Engineer: The target is a MarR family transcriptional regulator.

Target sequence: MTTTSDPTAPGPEAPGTDAPGTDAPGTAAPAVAEGTRWLTAEQQRWWRAYLLGTAALQDALNRQLDADADISLSEYEILVRLSEAPRRTVRMSELAASVMHSRSRLTHTVSRMERRGLVERRACEDDGRGINCTLTPAGFDLLDRTAPGHVGAVRTHLVDLLSDEDFRVLGRVMERIAEGPRED

Starting minibinder: MDELLEELRSLKRRIRRNRRIIRRLERMLAADGGDDDDIWMRYYDAADRQQRLELIYEAILWQYLWEARQ

Backbone model:
């Protein structure tokens, strides 16, 4: 048992694992997990709704950005993050943390954006190992042209579907989730 | 419930189709030595989709099995 799973390897959790091949909860449920607080039926309903709603929203926003600017939602978020930074520059390590991507995934994403002239990478002057990512004028122009349509999509697929009260509640809930579990 | 079973069947078909896309992209990356960023972007998109489909499938499966116990 010296085989160490490589976090970058896509192997053991490949989609080829058939969920029906794992026994039904009636027999293969975590019956050995004492004290498990299973979701209630109502909580499961809302959990399912959350998964479906977030997937639908993300798909709609990606389609809009692909059609309007030939970029993904992830690439758009990188453009925004850089545009808000001092001198439109962020260290690659900070950028990866900000968009919650592995370094490898971010590198491929930024490489594509760099080939399109949207960003540039340069070694940090103060740190020989660090790499800065800077938004170019062309990248800013793309963001500036794309932002109005993207805001429109956010309204169509989220904000305008909700009352002001419901959207306020959603915002409060998502802020709480972002804080994470509390300590006693 | 017949409705939950139909949703599970539909999701299973989508999961299998997306898995075939992922396998094709993996072969393309292996053949190209992993140098094509456009193929990587397509791979990450398909991988994200797979994760979402599998989470939704699991949630519906839990609901189906819970209702079967009632």
């Amino acid at each position: 048992m010296t085989t160490t799973s490589d976090p970058t390897a896509p192997g053991p959790e490949a989609p080829g694992t058939d969920a029906p091949g794992t026994d039904a909860p009636g027999t293969a449920a975590p019956a050995v997990a004492e004290g498990t607080r299973w979701l209630t039926a109502e909580q499961q309903r809302w959990w399912r709704a959350y998964l479906l709603g977030t997937a639908a929203l993300q798909d709609a926003l990606n389609r809009q950005l692909d059609a309007d600017a030939d970029i993904s939602l992830s690439e758009y978020e990188i453009l925004v993050r850089l545009s808000e930074a001092p001198r439109r520059t962020v260290r690659m390590s900070e950028l990866a943390a900000s968009v919650m991507h592995s370094r490898s995934r971010l590198t491929h994403t930024v490489s594509r954006m760099e080939r399109r002239g949207l960003v540039e990478r340069r070694a940090c002057e103060d740190d020989g190992r660090g790499i800065n990512c800077t938004l170019t004028p062309a990248g800013f122009d793309l963001l500036d042209r794309t932002a109005p349509g993207h805001v429109g999509a956010v309204r169509t697929h989220l904000v305008d579907l909700l009352s002001d009260e419901d959207f306020r509640v959603l915002g409060r809930v998502m802020e709480r989730i972002a804080e994470g579990p509390r300590e006693d | 419930m017949d409705e939950l079973l139909e949703e599970l069947r539909s999701l299973k078909r989508r999961i299998r189709r997306n898995r075939r896309i992922i396998r094709r992209l993996e072969r393309m990356l292996a053949a190209d030595g992993g140098d094509d960023d456009d193929i990587w972007m397509r791979y990450y998109d398909a991988a994200d989709r797979q994760q979402r489909l599998e989470l939704i499938y699991e949630a519906i499966l839990w609901q189906y099995l819970w209702e079967a116990r009632q």

Analyst: All structures and binding changes here are computed predictions, not lab measurements.

Engineer: Does M41E weaken or strengthen the binder's grip?

Analyst: It weakens the predicted grip, so M41 stays. On binder helix 2, methionine rests against target E75, T109 and R112. Glutamate hydrogen-bonds to target S72 and T109 but sits near negatively charged E75, and in the shifted pose binder Y44 loses its hydrogen bond to target H108. Here those costs may outweigh the new bonds.

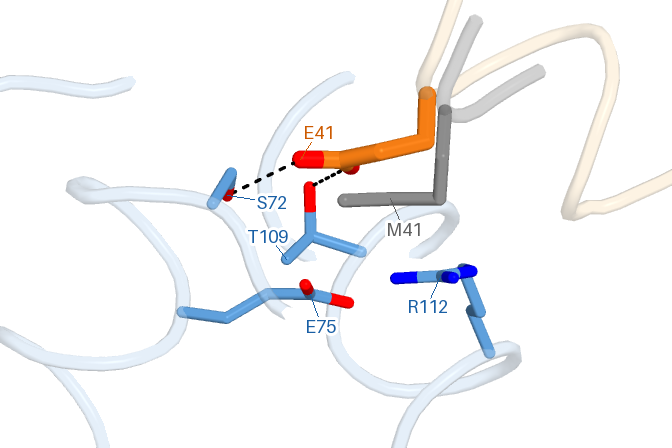
M41E, with the old side chain gray, the new one orange, and target S72, E75, T109 and R112 blue. Each close-up shows one of several predicted models, with close polar atoms joined by dashes; the text counts only contacts that most of the models share.

Engineer: Would D37Y, R42K and R52Q strengthen binding?

Analyst: Yes, predicted binding strengthens, making this the working design. Y37 trades aspartate's hydrogen bond to target S111 and salt bridge to R115 for packing across H108, S111, R112 and R115. Binder Q52 keeps arginine's contacts with target A55 and Q58 but loses the D59 salt bridge. Position 42 has no stable contact either way. The broad aromatic ring may help, though no mutation is isolated.

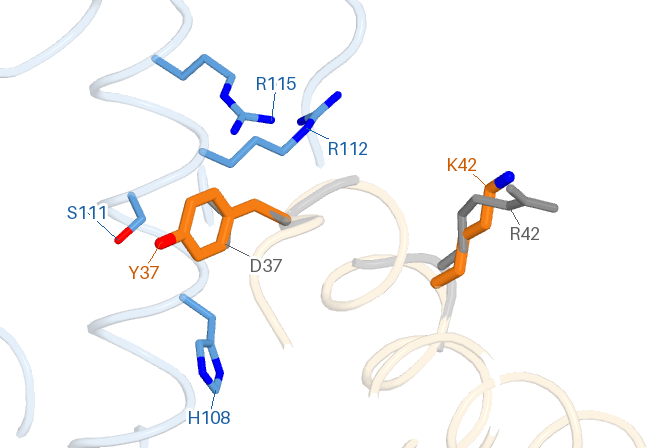
D37Y and R42K, with target H108, S111, R112 and R115.

Engineer: Does it bind better with I60T?

Analyst: Yes, it is predicted to, and T60 carries forward. Isoleucine only leans on target R48. Threonine keeps that contact and adds a hydrogen bond, while binder A59 also settles against the arginine. A small polar side chain probably suits this charged neighbor better.

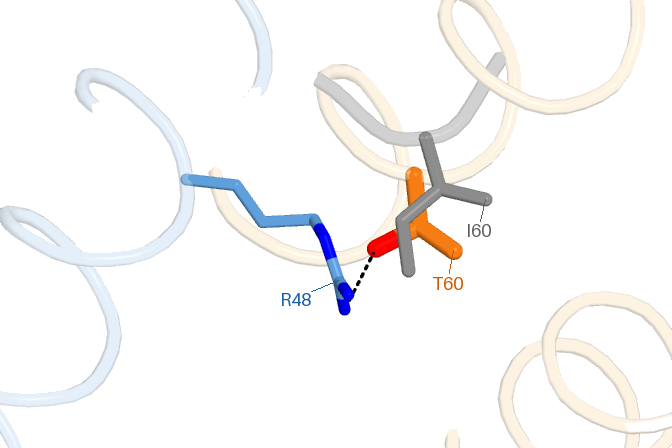
I60T beside target R48.

Engineer: Is the M41E, Y44H, W62Q variant stronger or weaker than the working design?

Analyst: Neither. It is modelled about on par and is not kept. E41 again bonds to target S72 and T109 near E75. H44 preserves tyrosine's packing with target R105 and H108 and its hydrogen bond to H108, while Q62 loses tryptophan's contact with target W38. The effects could be small or could cancel.

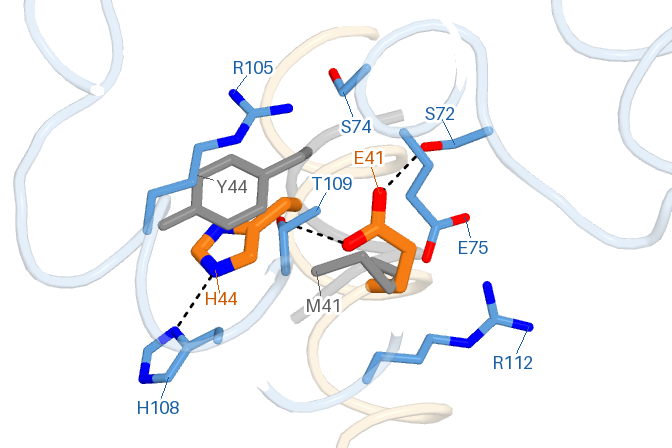
M41E and Y44H, with target S72, E75, R105, H108 and T109.

Engineer: Which direction does binding move with E7T, D48R and Q63F?

Analyst: Sharply downward in the prediction. In the working design, binder E7 and Q63 hold target R48 by a salt bridge and a hydrogen bond, and binder D48 pairs with target R105. The mutations remove both acids and the amide, and could set arginine against arginine. No reliable pose emerges to confirm that.

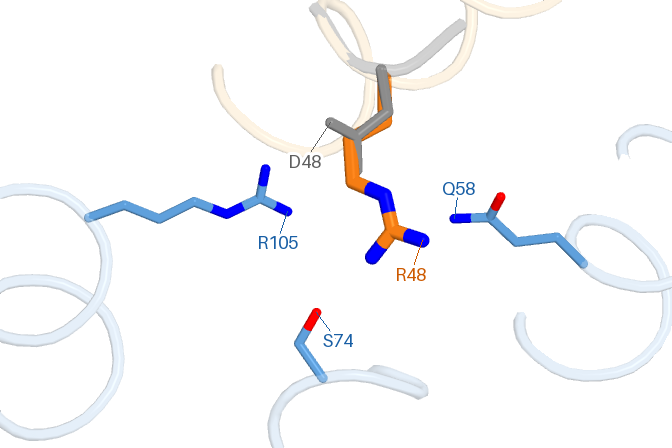
D48R laid onto the earlier design's pose, with target Q58, S74 and R105.

Engineer: Do Y37W, D38I and Q52R weaken or strengthen the grip?

Analyst: They greatly weaken the computed grip, and the binder cannot be placed with confidence. Isoleucine cannot replace binder D38's salt bridge to target R112, and tryptophan may fit poorly where Y37 lies. Arginine at 52 is compatible with the starting pose, but the blame cannot be divided.

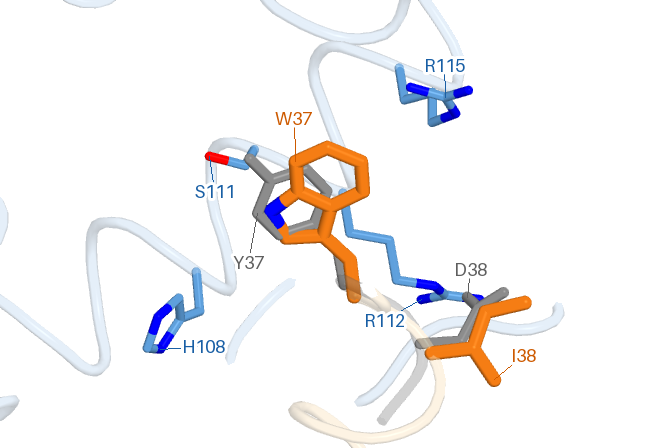
Y37W and D38I, with target H108, S111, R112 and R115.

Engineer: Would W40Y, M41H and Y44Q strengthen binding?

Analyst: No, predicted binding is far weaker. All three original residues touch target H108, with M41 also reaching target T109 and R112, and Y44 reaching target R105. More polar replacements may dismantle that packing, though their own contacts are unresolved.

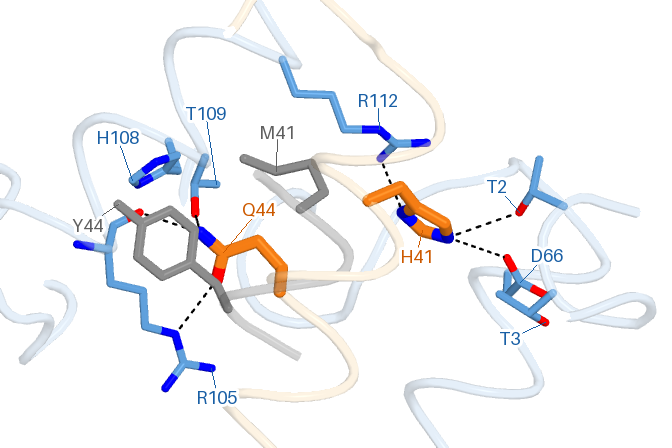
M41H and Y44Q, with target R105, H108, T109 and R112.

Engineer: Does it bind better with L4W, D38Q and Y44D?

Analyst: No, it is modelled as far worse, with no dependable pose. L4, on binder helix 1, only grazes target R48 in the working design. The likelier costs are neutralizing D38, the partner of target R112, and replacing Y44's ring with a short acid that may not span target R105 and H108.

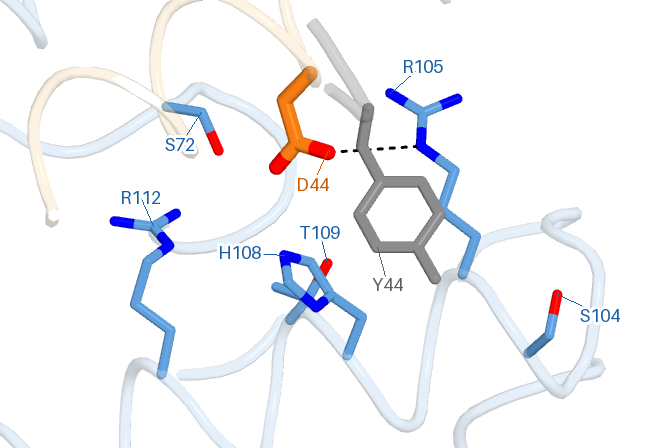
Y44D, with target S104, R105, H108, T109 and R112.

Engineer: Is the R9K, R16L, Y44Q variant stronger or weaker than the working design?

Analyst: Much weaker, by prediction, and its placement is uncertain. R9 and R16, on binder helix 1, have no lasting target contacts, so suspicion falls on removing Y44's ring from target R105 and H108. The helix 1 mutations could still affect the binder's fold.

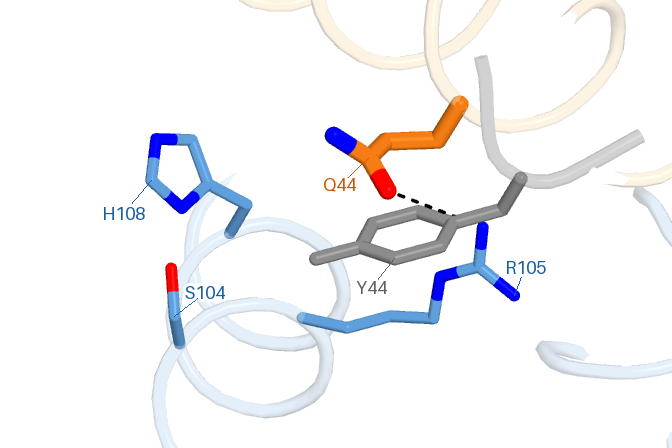
Y44Q, with target S104, R105 and H108.

Engineer: Which way does binding move with M41E, W62Q and Q63H?

Analyst: Upward in the prediction, and all three join the working design. Where Q63 hydrogen-bonds to target R48, H63 nestles against target Q44, R45 and R48 and makes a backbone hydrogen bond with Q44. Binder Q62 gives up the contact with target W38 and just brushes Q44, which binder W66 now leans on. E41 exchanges methionine's packing on target H108 for hydrogen bonds to S72 and T109, still near E75. Since M41E and W62Q bring no gain alongside Y44H, H63 is a plausible contributor, but keeping Y44 may matter too.

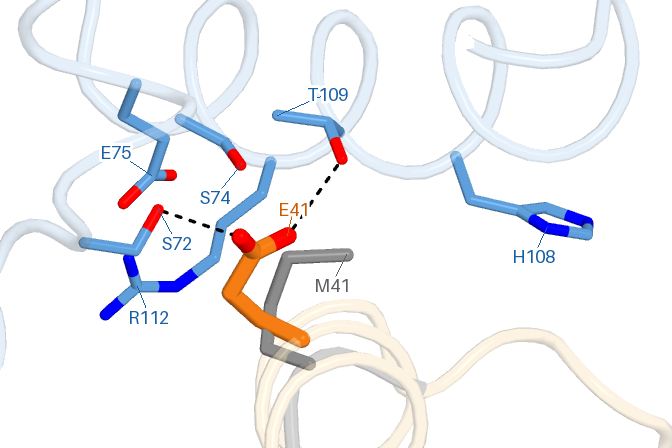
M41E, with target S72, E75, H108, T109 and R112.

Engineer: Do Y57V, T60Q and Q62N loosen or tighten the grip?

Analyst: They loosen the modelled grip and are dropped. V57 loses tyrosine's contact with target loop residue P25, and N62 meets target P12. Q60 still hydrogen-bonds to target R48, but the binder shifts, losing E7's salt bridge to that arginine, H63's backbone bond with target Q44 and W66's packing there. The longer side chain at 60 may unsettle its neighbors.

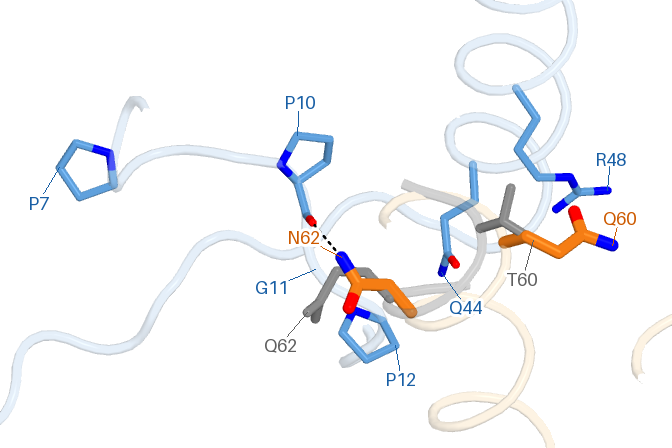
Q62N and T60Q, with target P12, Q44 and R48.

Engineer: Would R49K, T60E and W66T strengthen the hold?

Analyst: No, the computed hold weakens. K49 forms a salt bridge to target D59, which arginine hardly reaches, and E60 replaces threonine's hydrogen bond with a salt bridge to target R48. However, binder E7 loses its own bridge to R48, T66 gives up most of tryptophan's packing on target A41 and Q44, and binder H63 lets go of Q44. The new charge pairs apparently do not repay those losses.

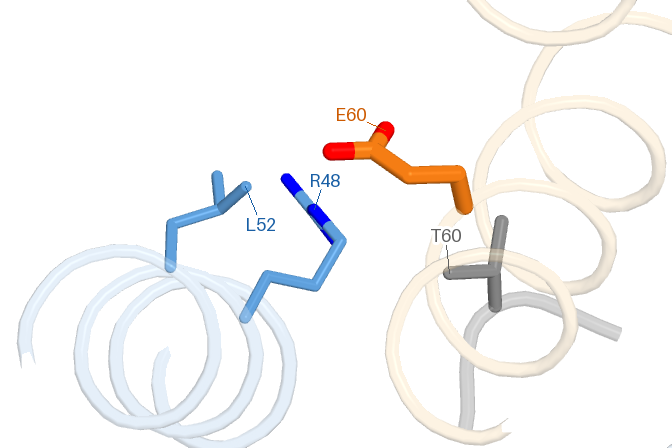
T60E, with target R48 and L52.

Engineer: Does it bind better with W40L, Y44H and L55A?

Analyst: No, it is expected to bind worse. L40 still touches target H108, though with a smaller side chain. H44 keeps the hydrogen bond to H108 but now packs only against target R105, and A55 scarcely reaches target L51, where leucine rests. All three shrink, so reduced packing is a reasonable explanation, despite a new salt bridge from binder R49 to target D59.

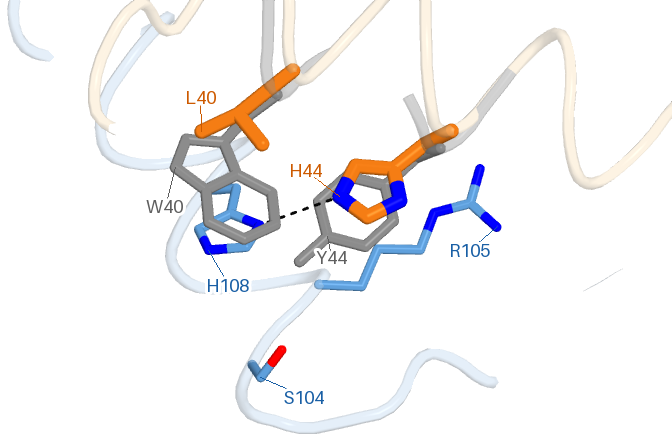
Y44H and W40L, with target S104, R105 and H108.

Engineer: Is the Y37D, Y44F, A68R variant a stronger or weaker binder?

Analyst: Far weaker in the prediction. D37 hydrogen-bonds to target H108 and S111 but loses tyrosine's packing on H108 and R115. F44 keeps the ring contacts without the hydroxyl that bonds to target H108. Position 68 has no persistent contact before or after, while binder H63 and W66 stop packing against target Q44. Either tyrosine could account for much of the drop.

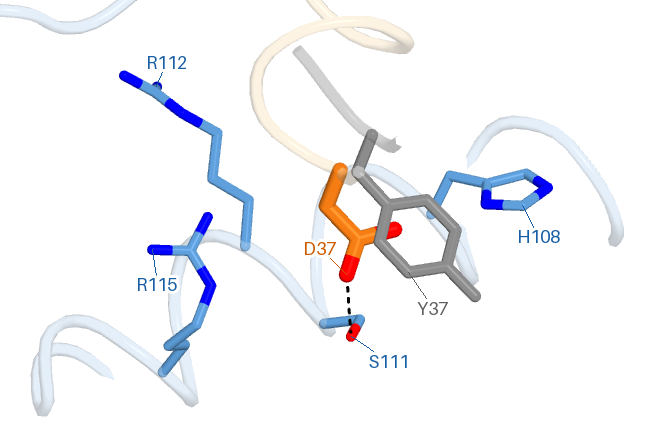
Y37D, with target H108, S111, R112 and R115.

Engineer: Which direction does binding move with L4Y?

Analyst: Downward, as modelled, so L4 stays. Leucine lightly touches target R48, whereas tyrosine finds no lasting partner. The pose changes, and binder H63 loses its contacts with target Q44 and R48. Extra bulk on helix 1 seems to disturb helix 2's hold indirectly.

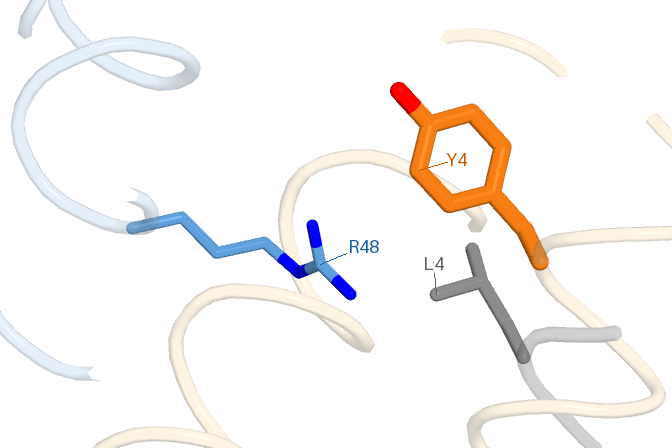
L4Y, with target R48.

Engineer: Do Y37R, D38L and Y57F weaken or strengthen the grip?

Analyst: They weaken the predicted grip severely. R37 still lies along target S111, R112 and R115, but loses H108 and brings a positive charge close to R115. L38 forfeits the salt bridge to target R112, and F57 loses the contact with target P25. Adding a base while removing an acid probably suits this arginine-rich patch poorly.

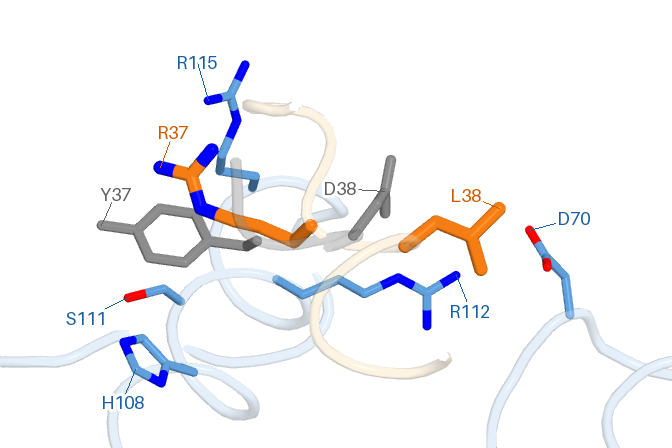
Y37R and D38L, with target H108, S111, R112 and R115.

Engineer: Which design comes out best?

Analyst: The working design from the M41E, W62Q, Q63H round, which also carries D37Y, R42K, R52Q and I60T. It is predicted to bind far better than the start, with a confidently modelled interface.

Final sequence: MDELLEELRSLKRRIRRNRRIIRRLERMLAADGGDDYDIWEKYYDAADRQQQLELIYEATLQHYLWEARQ

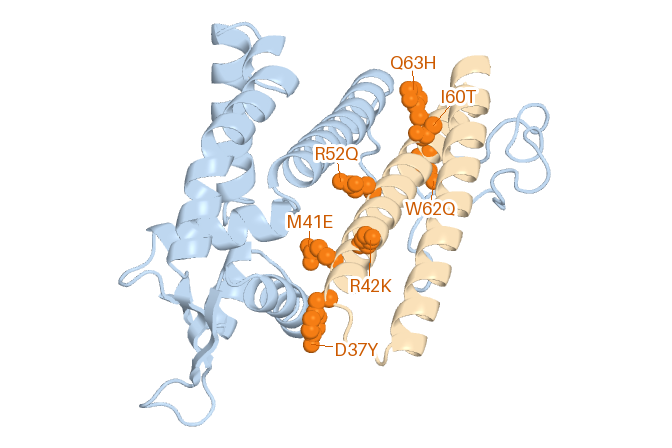
The whole final complex, with the target pale blue, the binder pale orange and the side chains that differ from the start as orange spheres.

Engineer: What does this target want from a binder?

Analyst: The predictions favor an interface carried mainly by binder helix 2, with rings and acids facing the target's basic stretch from R105 to R115. That means Y37 and W40 for packing, a hydrogen-bonding ring at 44, preferably tyrosine, and D38 and D48 to pair with target R112 and R105. Glutamate at 41 depends on context, since it appears in the best design but lowers predicted binding alone.

In the middle, the favored design sets hydrophobic L55 and I56 against target L51 and L52, with binder Q52 bonding to target Q58. Around target R48 and Q44, it uses acidic E7, small polar T60, and the rings of H63 and W66.

The predictions disfavor losing the acid at 38 or the ring at 44, placing arginine opposite target arginines, shrinking the packing residues, and adding bulk at 4 or length at 60. Most of these lessons come from combined mutations, so each position's share remains an inference.